# Minibinder variants against 6-carboxy-5,6,7,8-tetrahydropterin synthase

The target is 6-carboxy-5,6,7,8-tetrahydropterin synthase from Alphaproteobacteria.

Target sequence: MSTSMTPNMKPDIKIGMKADIILSKTFTFEAAHSLNLKGGTDEGYKRLHGHSFTATLSIKGPKAEIDDWLMDFGSFTPIIDKLKDKLDHAYLNELEGLKSPTLENMCAYIFDQISPELPNLFAVEIARKTCGQSCRLQISQA

Starting binder: GETVFVSLNDKRFAERFAARFAGRPGVVITVELLPDGDWLLRVDFPDRLLDEILQFFVDEYKR

The two are predicted to dock like this:
């Protein structure tokens, strides 16, 4: 179960040490959306909402080789920075696939945008911490 | 910022991590004993430390 190179001092020593590693990156972005559904008339007005969001994206190791970990984790920050550039100061309704930018749909959108570049993407969480709302999409592990 | 979670059967990894990184600006280290007897190391850290922290993991794995 666990891999340890030198744990001969432990009372419950297992041969080898194993570790599960999750690396998470959190960033904030400011974005807006319109409430233009269910206006009640064809002349209903649109109301622009600006929100501060906190995004947390997580990748999960380990892999068979430590060099695979290093490569995967080394790619994480540049990919997340690119995601932040897309989201920050965005009008979310204009993003393809975010017609209704709920927290749940934002999680799914982000997961779909990032997973081709990060096969080890494990979880996406989006929060509006000022109102105590959050959503987390996570890969179910068997 | 960034967070790493490491689930371990040996608290000594967490202690060596703390010896190297505790006190660095922006680093918060939490170690928790889980119900199954394993230890959970949580580290919050600024992005600029990612490469150094990954190198620590590489060095510890190769020990």
């Amino acid at each position: 179960m666990s891999t340890s190179m030198t744990p001969n001092m432990k009372p419950d020593i297992k041969i080898g040490m194993k570790a599960d590693i999750i690396l998470s990156k959190t960033f904030t972005f400011e974005a807006a959306h319109s409430l233009n559904l269910k206006g009640g008339t064809d002349e209903g007005y649109k109301r622009l909402h600006g929100h501060s969001f906190t995004a947390t994206l997580s990748i999960k190791g380990p892999k068979a080789e430590i060099d695979d970990w290093l490569m995967d984790f080394g790619s994480f920050t540049p990919i997340i920075d690119k995601l932040k550039d897309k989201l920050d100061h965005a009008y979310l309704n204009e993003l393809e696939g975010l017609k209704s930018p709920t927290l749940e749909n934002m999680c799914a959108y982000i997961f779909d945008q990032i997973s081709p570049e990060l096969p080890n993407l494990f979880a996406v969480e989006i929060a509006r911490k000022t109102c105590g709302q959050s959503c987390r999409l996570q890969i179910s592990q068997a | 910022g960034e967070t790493v979670f490491v689930s371990l059967n040996d608290k000594r990894f967490a202690e060596r991590f703390a010896a190297r990184f505790a006190g660095r600006p922006g680093v918060v280290i939490t170690v928790e004993l889980l119900p199954d007897g394993d230890w959970l190391l949580r580290v919050d850290f600024p992005d600029r430390l990612l490469d150094e922290i990954l190198q620590f993991f590489v060095d510890e794995y190769k020990r």

Every structure and every verdict on binding here comes from computation, not experiment.

Mutant 1. Phe5Glu + Ser7Pro alters the starting binder, the first parent. Phe5 packs against target Ile22 and shares a backbone hydrogen bond with it; Ser7 bonds likewise to target Asp20. The modelled interface is essentially unchanged, so the parent stays. In a shifted pose, Glu5 keeps only the backbone bond, while Pro7 rests on Asp20 and bonds to the backbone of target Lys18, which also gains a salt bridge to binder Asp38. Gains and losses may cancel.

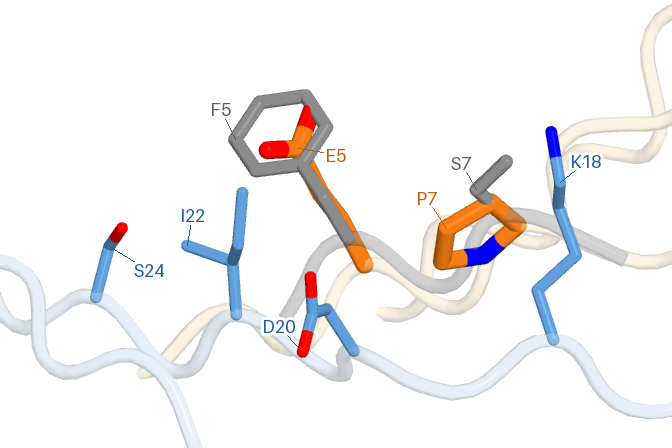
Phe5Glu + Ser7Pro, with old side chains in gray, new ones in orange, and target Lys18, Asp20, Ile22 and Ser24 in blue. Throughout, dashed lines are the polar contacts of just the one model drawn; the text goes by what most predictions agree on, which may be fewer bonds.

Mutant 2. Ser7Pro alone replaces the serine paired with the backbone of target Asp20. The modelled interface deteriorates, and no reliable pose emerges. Proline lacks an amide hydrogen and may disrupt strand pairing, a cost that Glu5 apparently offsets in mutant 1.

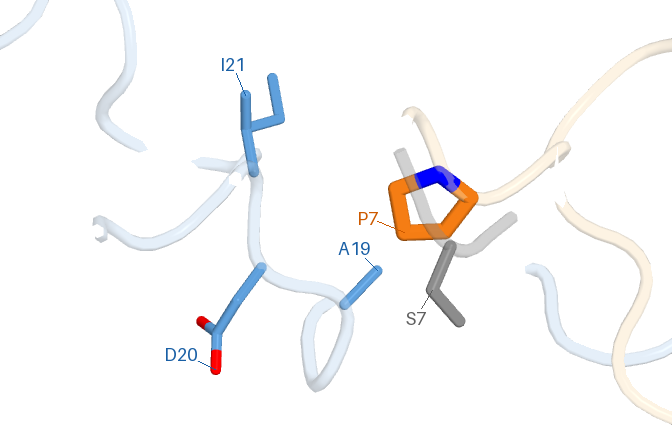
Ser7Pro beside target Ala19, Asp20 and Ile21.

Mutant 3. Glu2Tyr + Arg12Ala replaces a glutamate that lies against target Lys25 and hydrogen-bonds to Thr77, plus a helix arginine without lasting target contact. The modelled interface holds level, and the parent is kept. The pose shifts, and Tyr2 retains both contacts while adding target Leu23 and Phe76. The contacts do not explain why this brings no benefit.

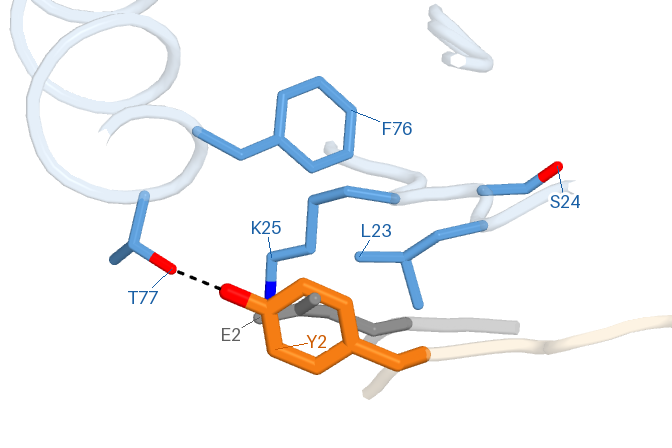
Glu2Tyr with target Leu23, Lys25, Phe76 and Thr77.

Mutant 4. Leu54Trp + Arg63Tyr changes a second-helix leucine seated on target Leu70 and Phe73, and the terminal arginine, which has no steady partner. The modelled interface deteriorates. The binder cannot be placed with confidence; tryptophan may be too bulky here, though the two changes are not separated.

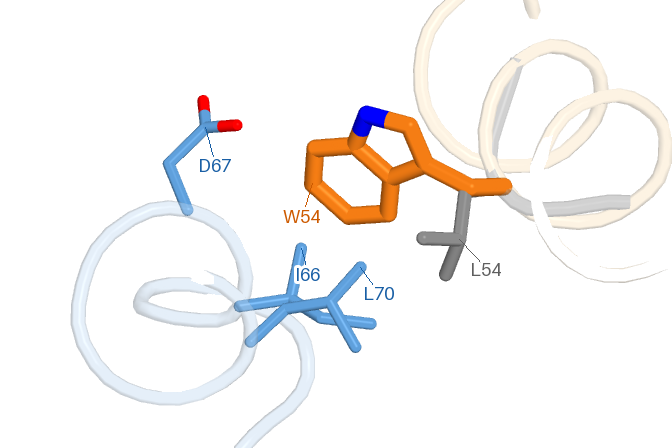
Leu54Trp near target Ile66, Asp67 and Leu70.

Mutant 5. In Glu2Met + Asn9Asp, the old glutamate touches target Lys25 and Thr77, and the loop asparagine grazes target Gly16 and Met17. The modelled interface improves, making this the parent. Met2 lies against target Leu23 and Lys25, Asp9 stays peripheral, and binder Ser7 loses its backbone bond. A flexible nonpolar chain plausibly suits Leu23, but tyrosine reaches it too without benefit, and Asp9 may contribute.

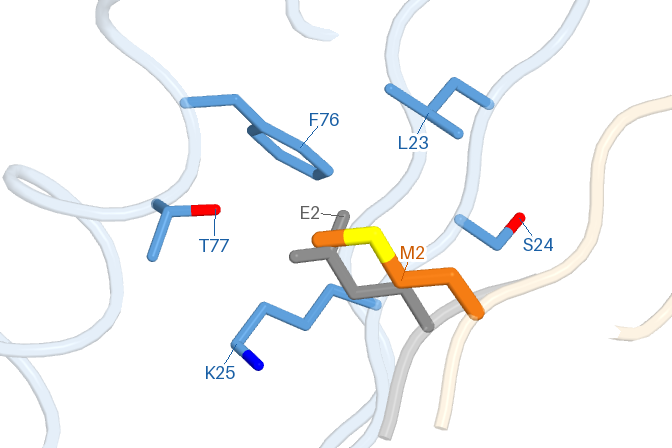
Glu2Met among target Leu23, Lys25, Phe76 and Thr77.

Mutant 6. Met2Phe + Thr3Leu + Asp47Tyr involves Met2, on target Leu23 and Lys25; Thr3, backbone-paired with target Ser24; and Asp47, salt-bridged to Lys25 from the second helix. The modelled interface deteriorates sharply, leaving no trustworthy pose. Losing the charge pair while crowding two rings around Lys25 is a possible cause.

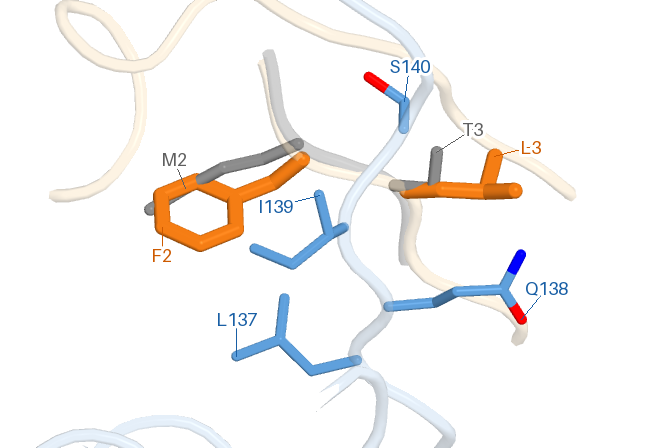
Met2Phe + Thr3Leu with target Leu137, Gln138, Ile139 and Ser140.

Mutant 7. Asp10Pro + Val58Leu alters a loop residue that brushes target Ile15 and a helix residue resting on target Leu70. The result is a large deterioration of the modelled interface. No dependable contacts remain to explain it, although proline could distort the loop following the binder's first strand.

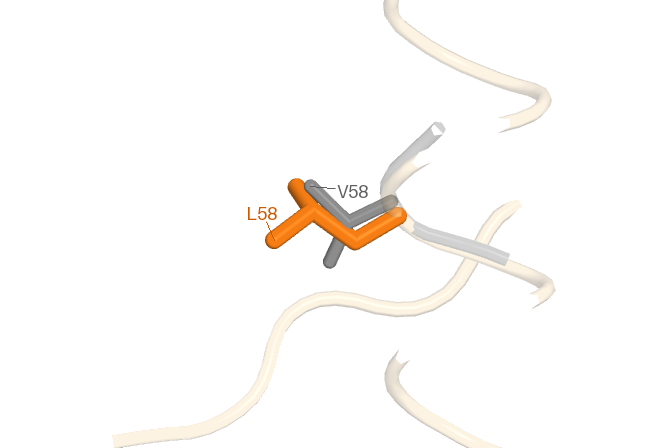
Close-up of Val58Leu in the binder.

Mutant 8. Arg12Val + Asp47Asn + Tyr61Phe replaces residues that, respectively, skim target Ile15, form the salt bridge to Lys25, and lean on Met17 and Ile66. The modelled interface deteriorates, and the pose becomes uncertain. Neutralizing Asp47 is a plausible cause, but either other change could matter.

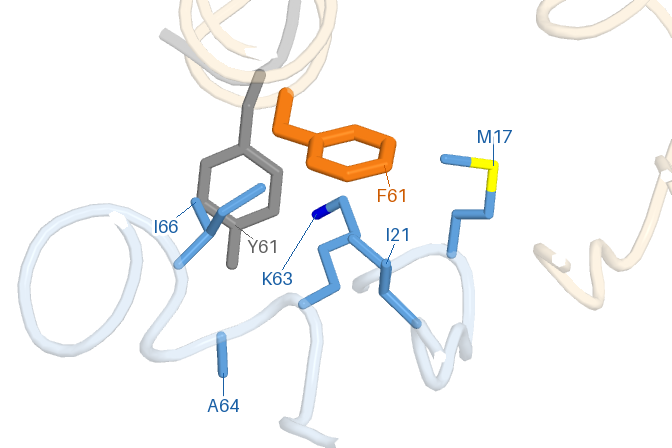
Tyr61Phe with target Met17, Ile21, Lys63, Ala64 and Ile66.

Mutant 9. Arg16Glu + Val58Trp reverses a first-helix charge with no regular target contact and enlarges the valine on target Leu70. The modelled interface neither improves nor deteriorates, so neither change is kept. Trp58 reaches target Asp67 as well as Leu70, and binder Ser7 regains its backbone bond. Position 58 seems to tolerate bulk, which casts suspicion on the proline in mutant 7.

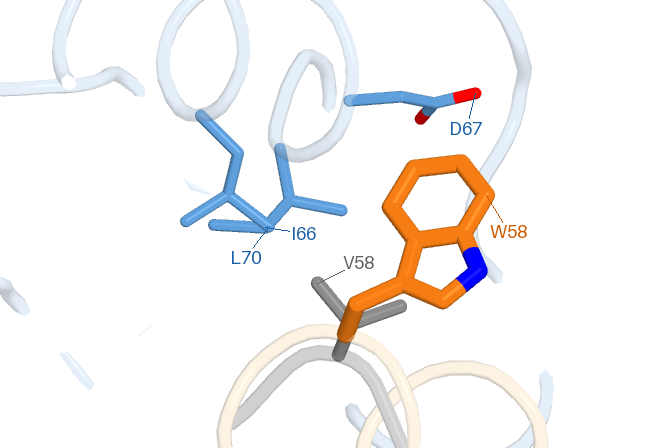
Val58Trp beside target Ile66, Asp67 and Leu70.

Mutant 10. Phe5Glu, now alone, changes the strand residue hydrogen-bonded to the backbone of target Ile22. The modelled interface improves, and this mutant becomes the parent. Glu5 preserves the bond, while binder Met2 gains target Phe76. The pairing evidently needs no ring, and glutamate may let the strand settle more favorably.

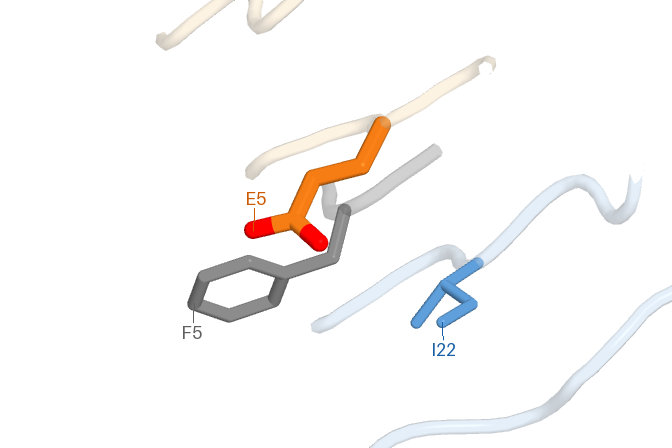
Phe5Glu next to target Ile22.

Mutant 11. Asp47Asn + Phe57Leu modifies the salt-bridge partner of target Lys25 and a helix ring lying on target Trp69. Relative to the parent, the modelled interface deteriorates. Leu57 still meets Trp69, but Asn47 hardly reaches Lys25. The lost charge pair is the likelier cause, consistent with mutants 6 and 8, though none isolates it.

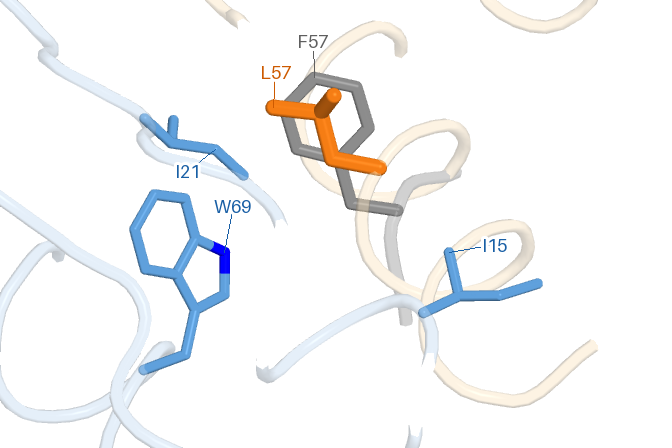
Phe57Leu with target Ile15, Ile21 and Trp69.

Mutant 12. Val4Met + Trp39Gly changes a valine in light contact with target Ile21, Ile22 and Leu23, and a third-strand tryptophan touching target Met5. The modelled interface deteriorates severely. The pose moves, Met4 presses on Ile21 and Leu23, and Gly39 holds no target contact. Glycine may destabilize the binder's sheet, or the longer Met4 may displace the paired strand.

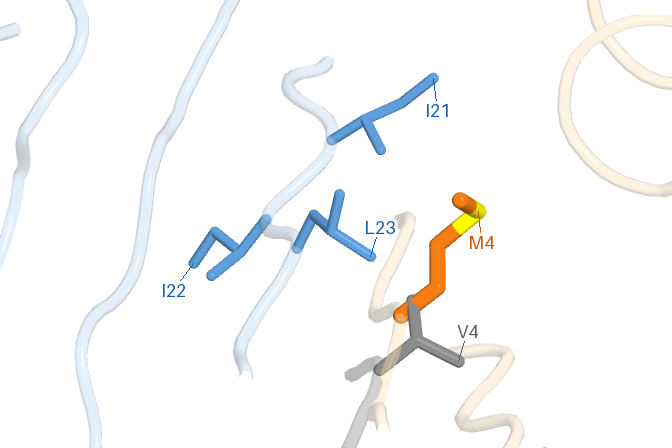
Val4Met against target Ile21, Ile22 and Leu23.

Mutant 13. Val4Trp + Asp9His replaces the same lightly engaged valine and an aspartate that, in this parent, forms a salt bridge with target Lys10. A steep deterioration of the modelled interface follows, with no credible pose. Position 4 may have little room, as mutant 12 also suggests, but the removed charge is another candidate.

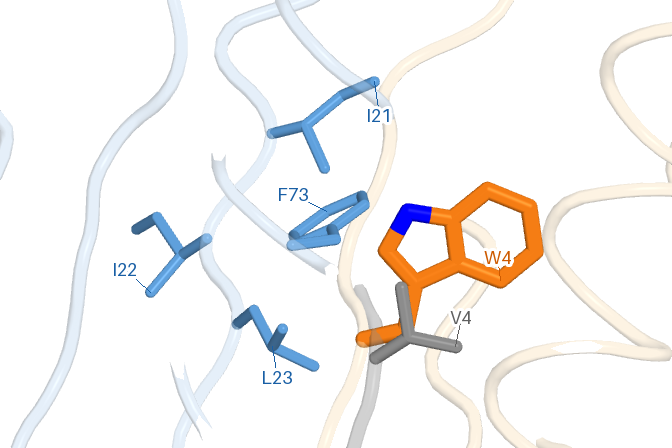
Val4Trp with target Ile21, Ile22, Leu23 and Phe73.

Mutant 14. Leu50Met exchanges a second-helix leucine that sits on target Leu23. With this single change, the modelled interface deteriorates. Met50 makes only glancing contact with target Leu23, Phe73 and Thr77, and binder Leu54 loses target Trp69. Branched leucine probably fills this space more snugly.

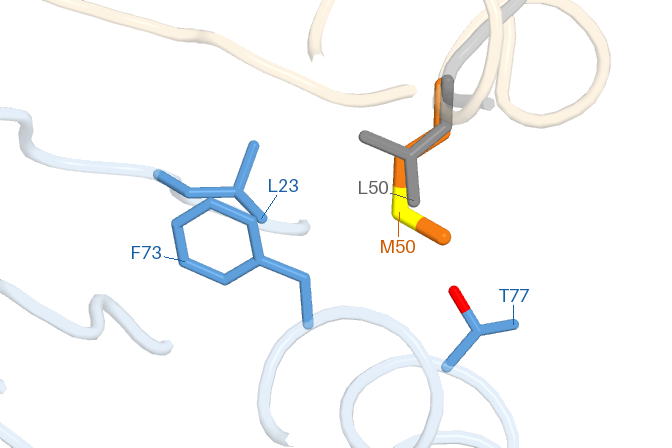
Leu50Met among target Leu23, Phe73 and Thr77.

Mutant 15. In Ser7Pro + Asp9Asn + Phe13Val, the serine grazes target Ala19 and Asp20, the aspartate pairs with target Lys10, and the first-helix phenylalanine has no consistent contact. The modelled interface improves, and all three changes carry forward. Pro7 bonds to the backbone of target Lys18 and nestles against Lys18 and Asp20. Binder Asn9 and Asp10 form backbone bonds with target Gly16, which Val13 also touches. Proline seems to depend on context, here fitting an extended pairing along the target loop.

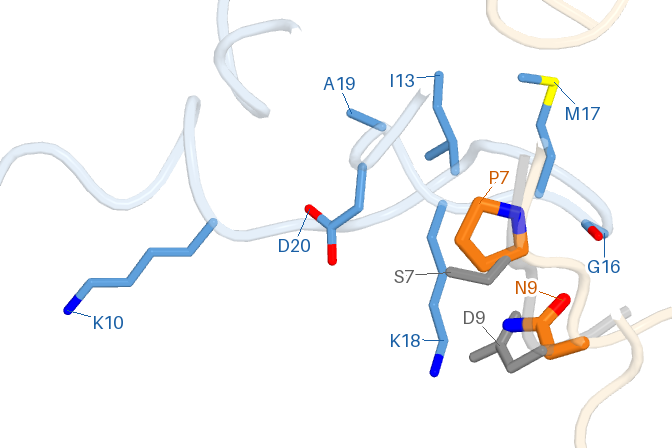
Ser7Pro + Asp9Asn with target Lys10, Gly16, Met17, Lys18 and Asp20.

Mutant 16. Thr3Phe + Phe57Met alters the threonine backbone-paired with target Ser24 and the ring now resting on target Met17. The modelled interface improves, giving a new parent. Phe3 keeps the backbone bond and covers target Ser24 and Thr56, while Met57 meets target Ile21. Added burial on the target's sheet may help, as may the flexible methionine; their shares are unresolved.

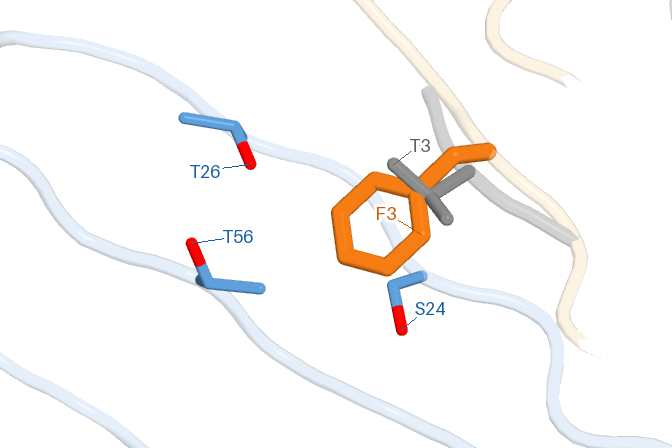
Thr3Phe with target Ser24, Thr26 and Thr56.

Mutant 17. Leu54Met replaces the helix leucine lying against target Leu70 and Phe73. The modelled interface is about the same, and the parent stands. Met54 retains Phe73 but not Leu70, suggesting that a similarly sized nonpolar chain is adequate here.

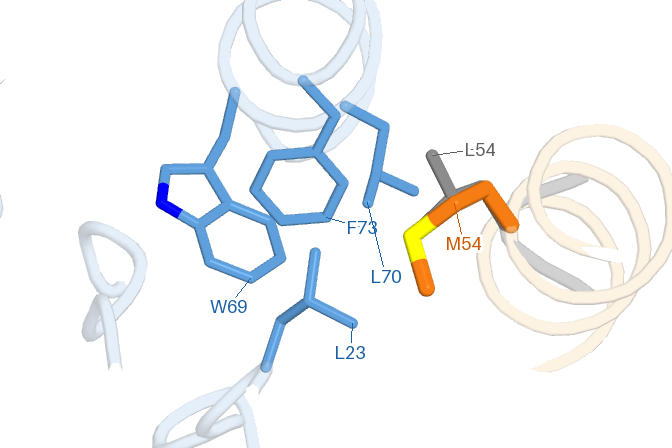
Leu54Met near target Leu23, Trp69, Leu70 and Phe73.

The best design is mutant 16, whose confidently modelled interface is far better than the starting one. It carries Glu2Met + Thr3Phe + Phe5Glu + Ser7Pro + Phe13Val + Phe57Met, with position 9 back to asparagine.

Final binder: GMFVEVPLNDKRVAERFAARFAGRPGVVITVELLPDGDWLLRVDFPDRLLDEILQFMVDEYKR

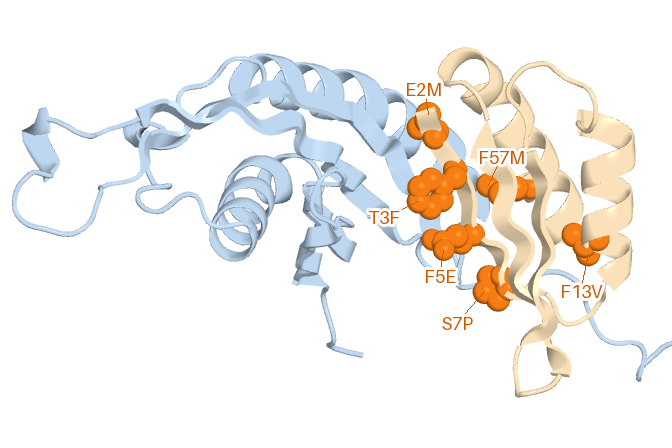
The final complex, with the target pale blue, the binder pale orange, and side chains that differ from the start as orange spheres.

For this target, the predictions favor a binder whose first strand and adjoining loop pair backbone to backbone with target Thr26, Ser24, Ile22, Lys18 and Gly16. Along the binder, they favor flexible nonpolar Met2, aromatic Phe3, compact Val4, glutamate over phenylalanine at 5, and Pro7 together with Asn9 and Val13. Among the retained changes, only Phe5Glu is shown to help on its own.

On the binder's second helix, the models prefer an acidic residue at 47 facing target Lys25, leucine at 50 on target Leu23, and largely nonpolar side chains at 54, 57, 58 and 61 covering target Phe73, Ile21, Leu70 and Ile66. They argue against methionine at 50 and proline at 7 without supporting changes. Less certainly, because these come only in combinations, they disfavor losing the charge at 47, larger residues at 4, tryptophan at 54, proline at 10 and glycine at 39.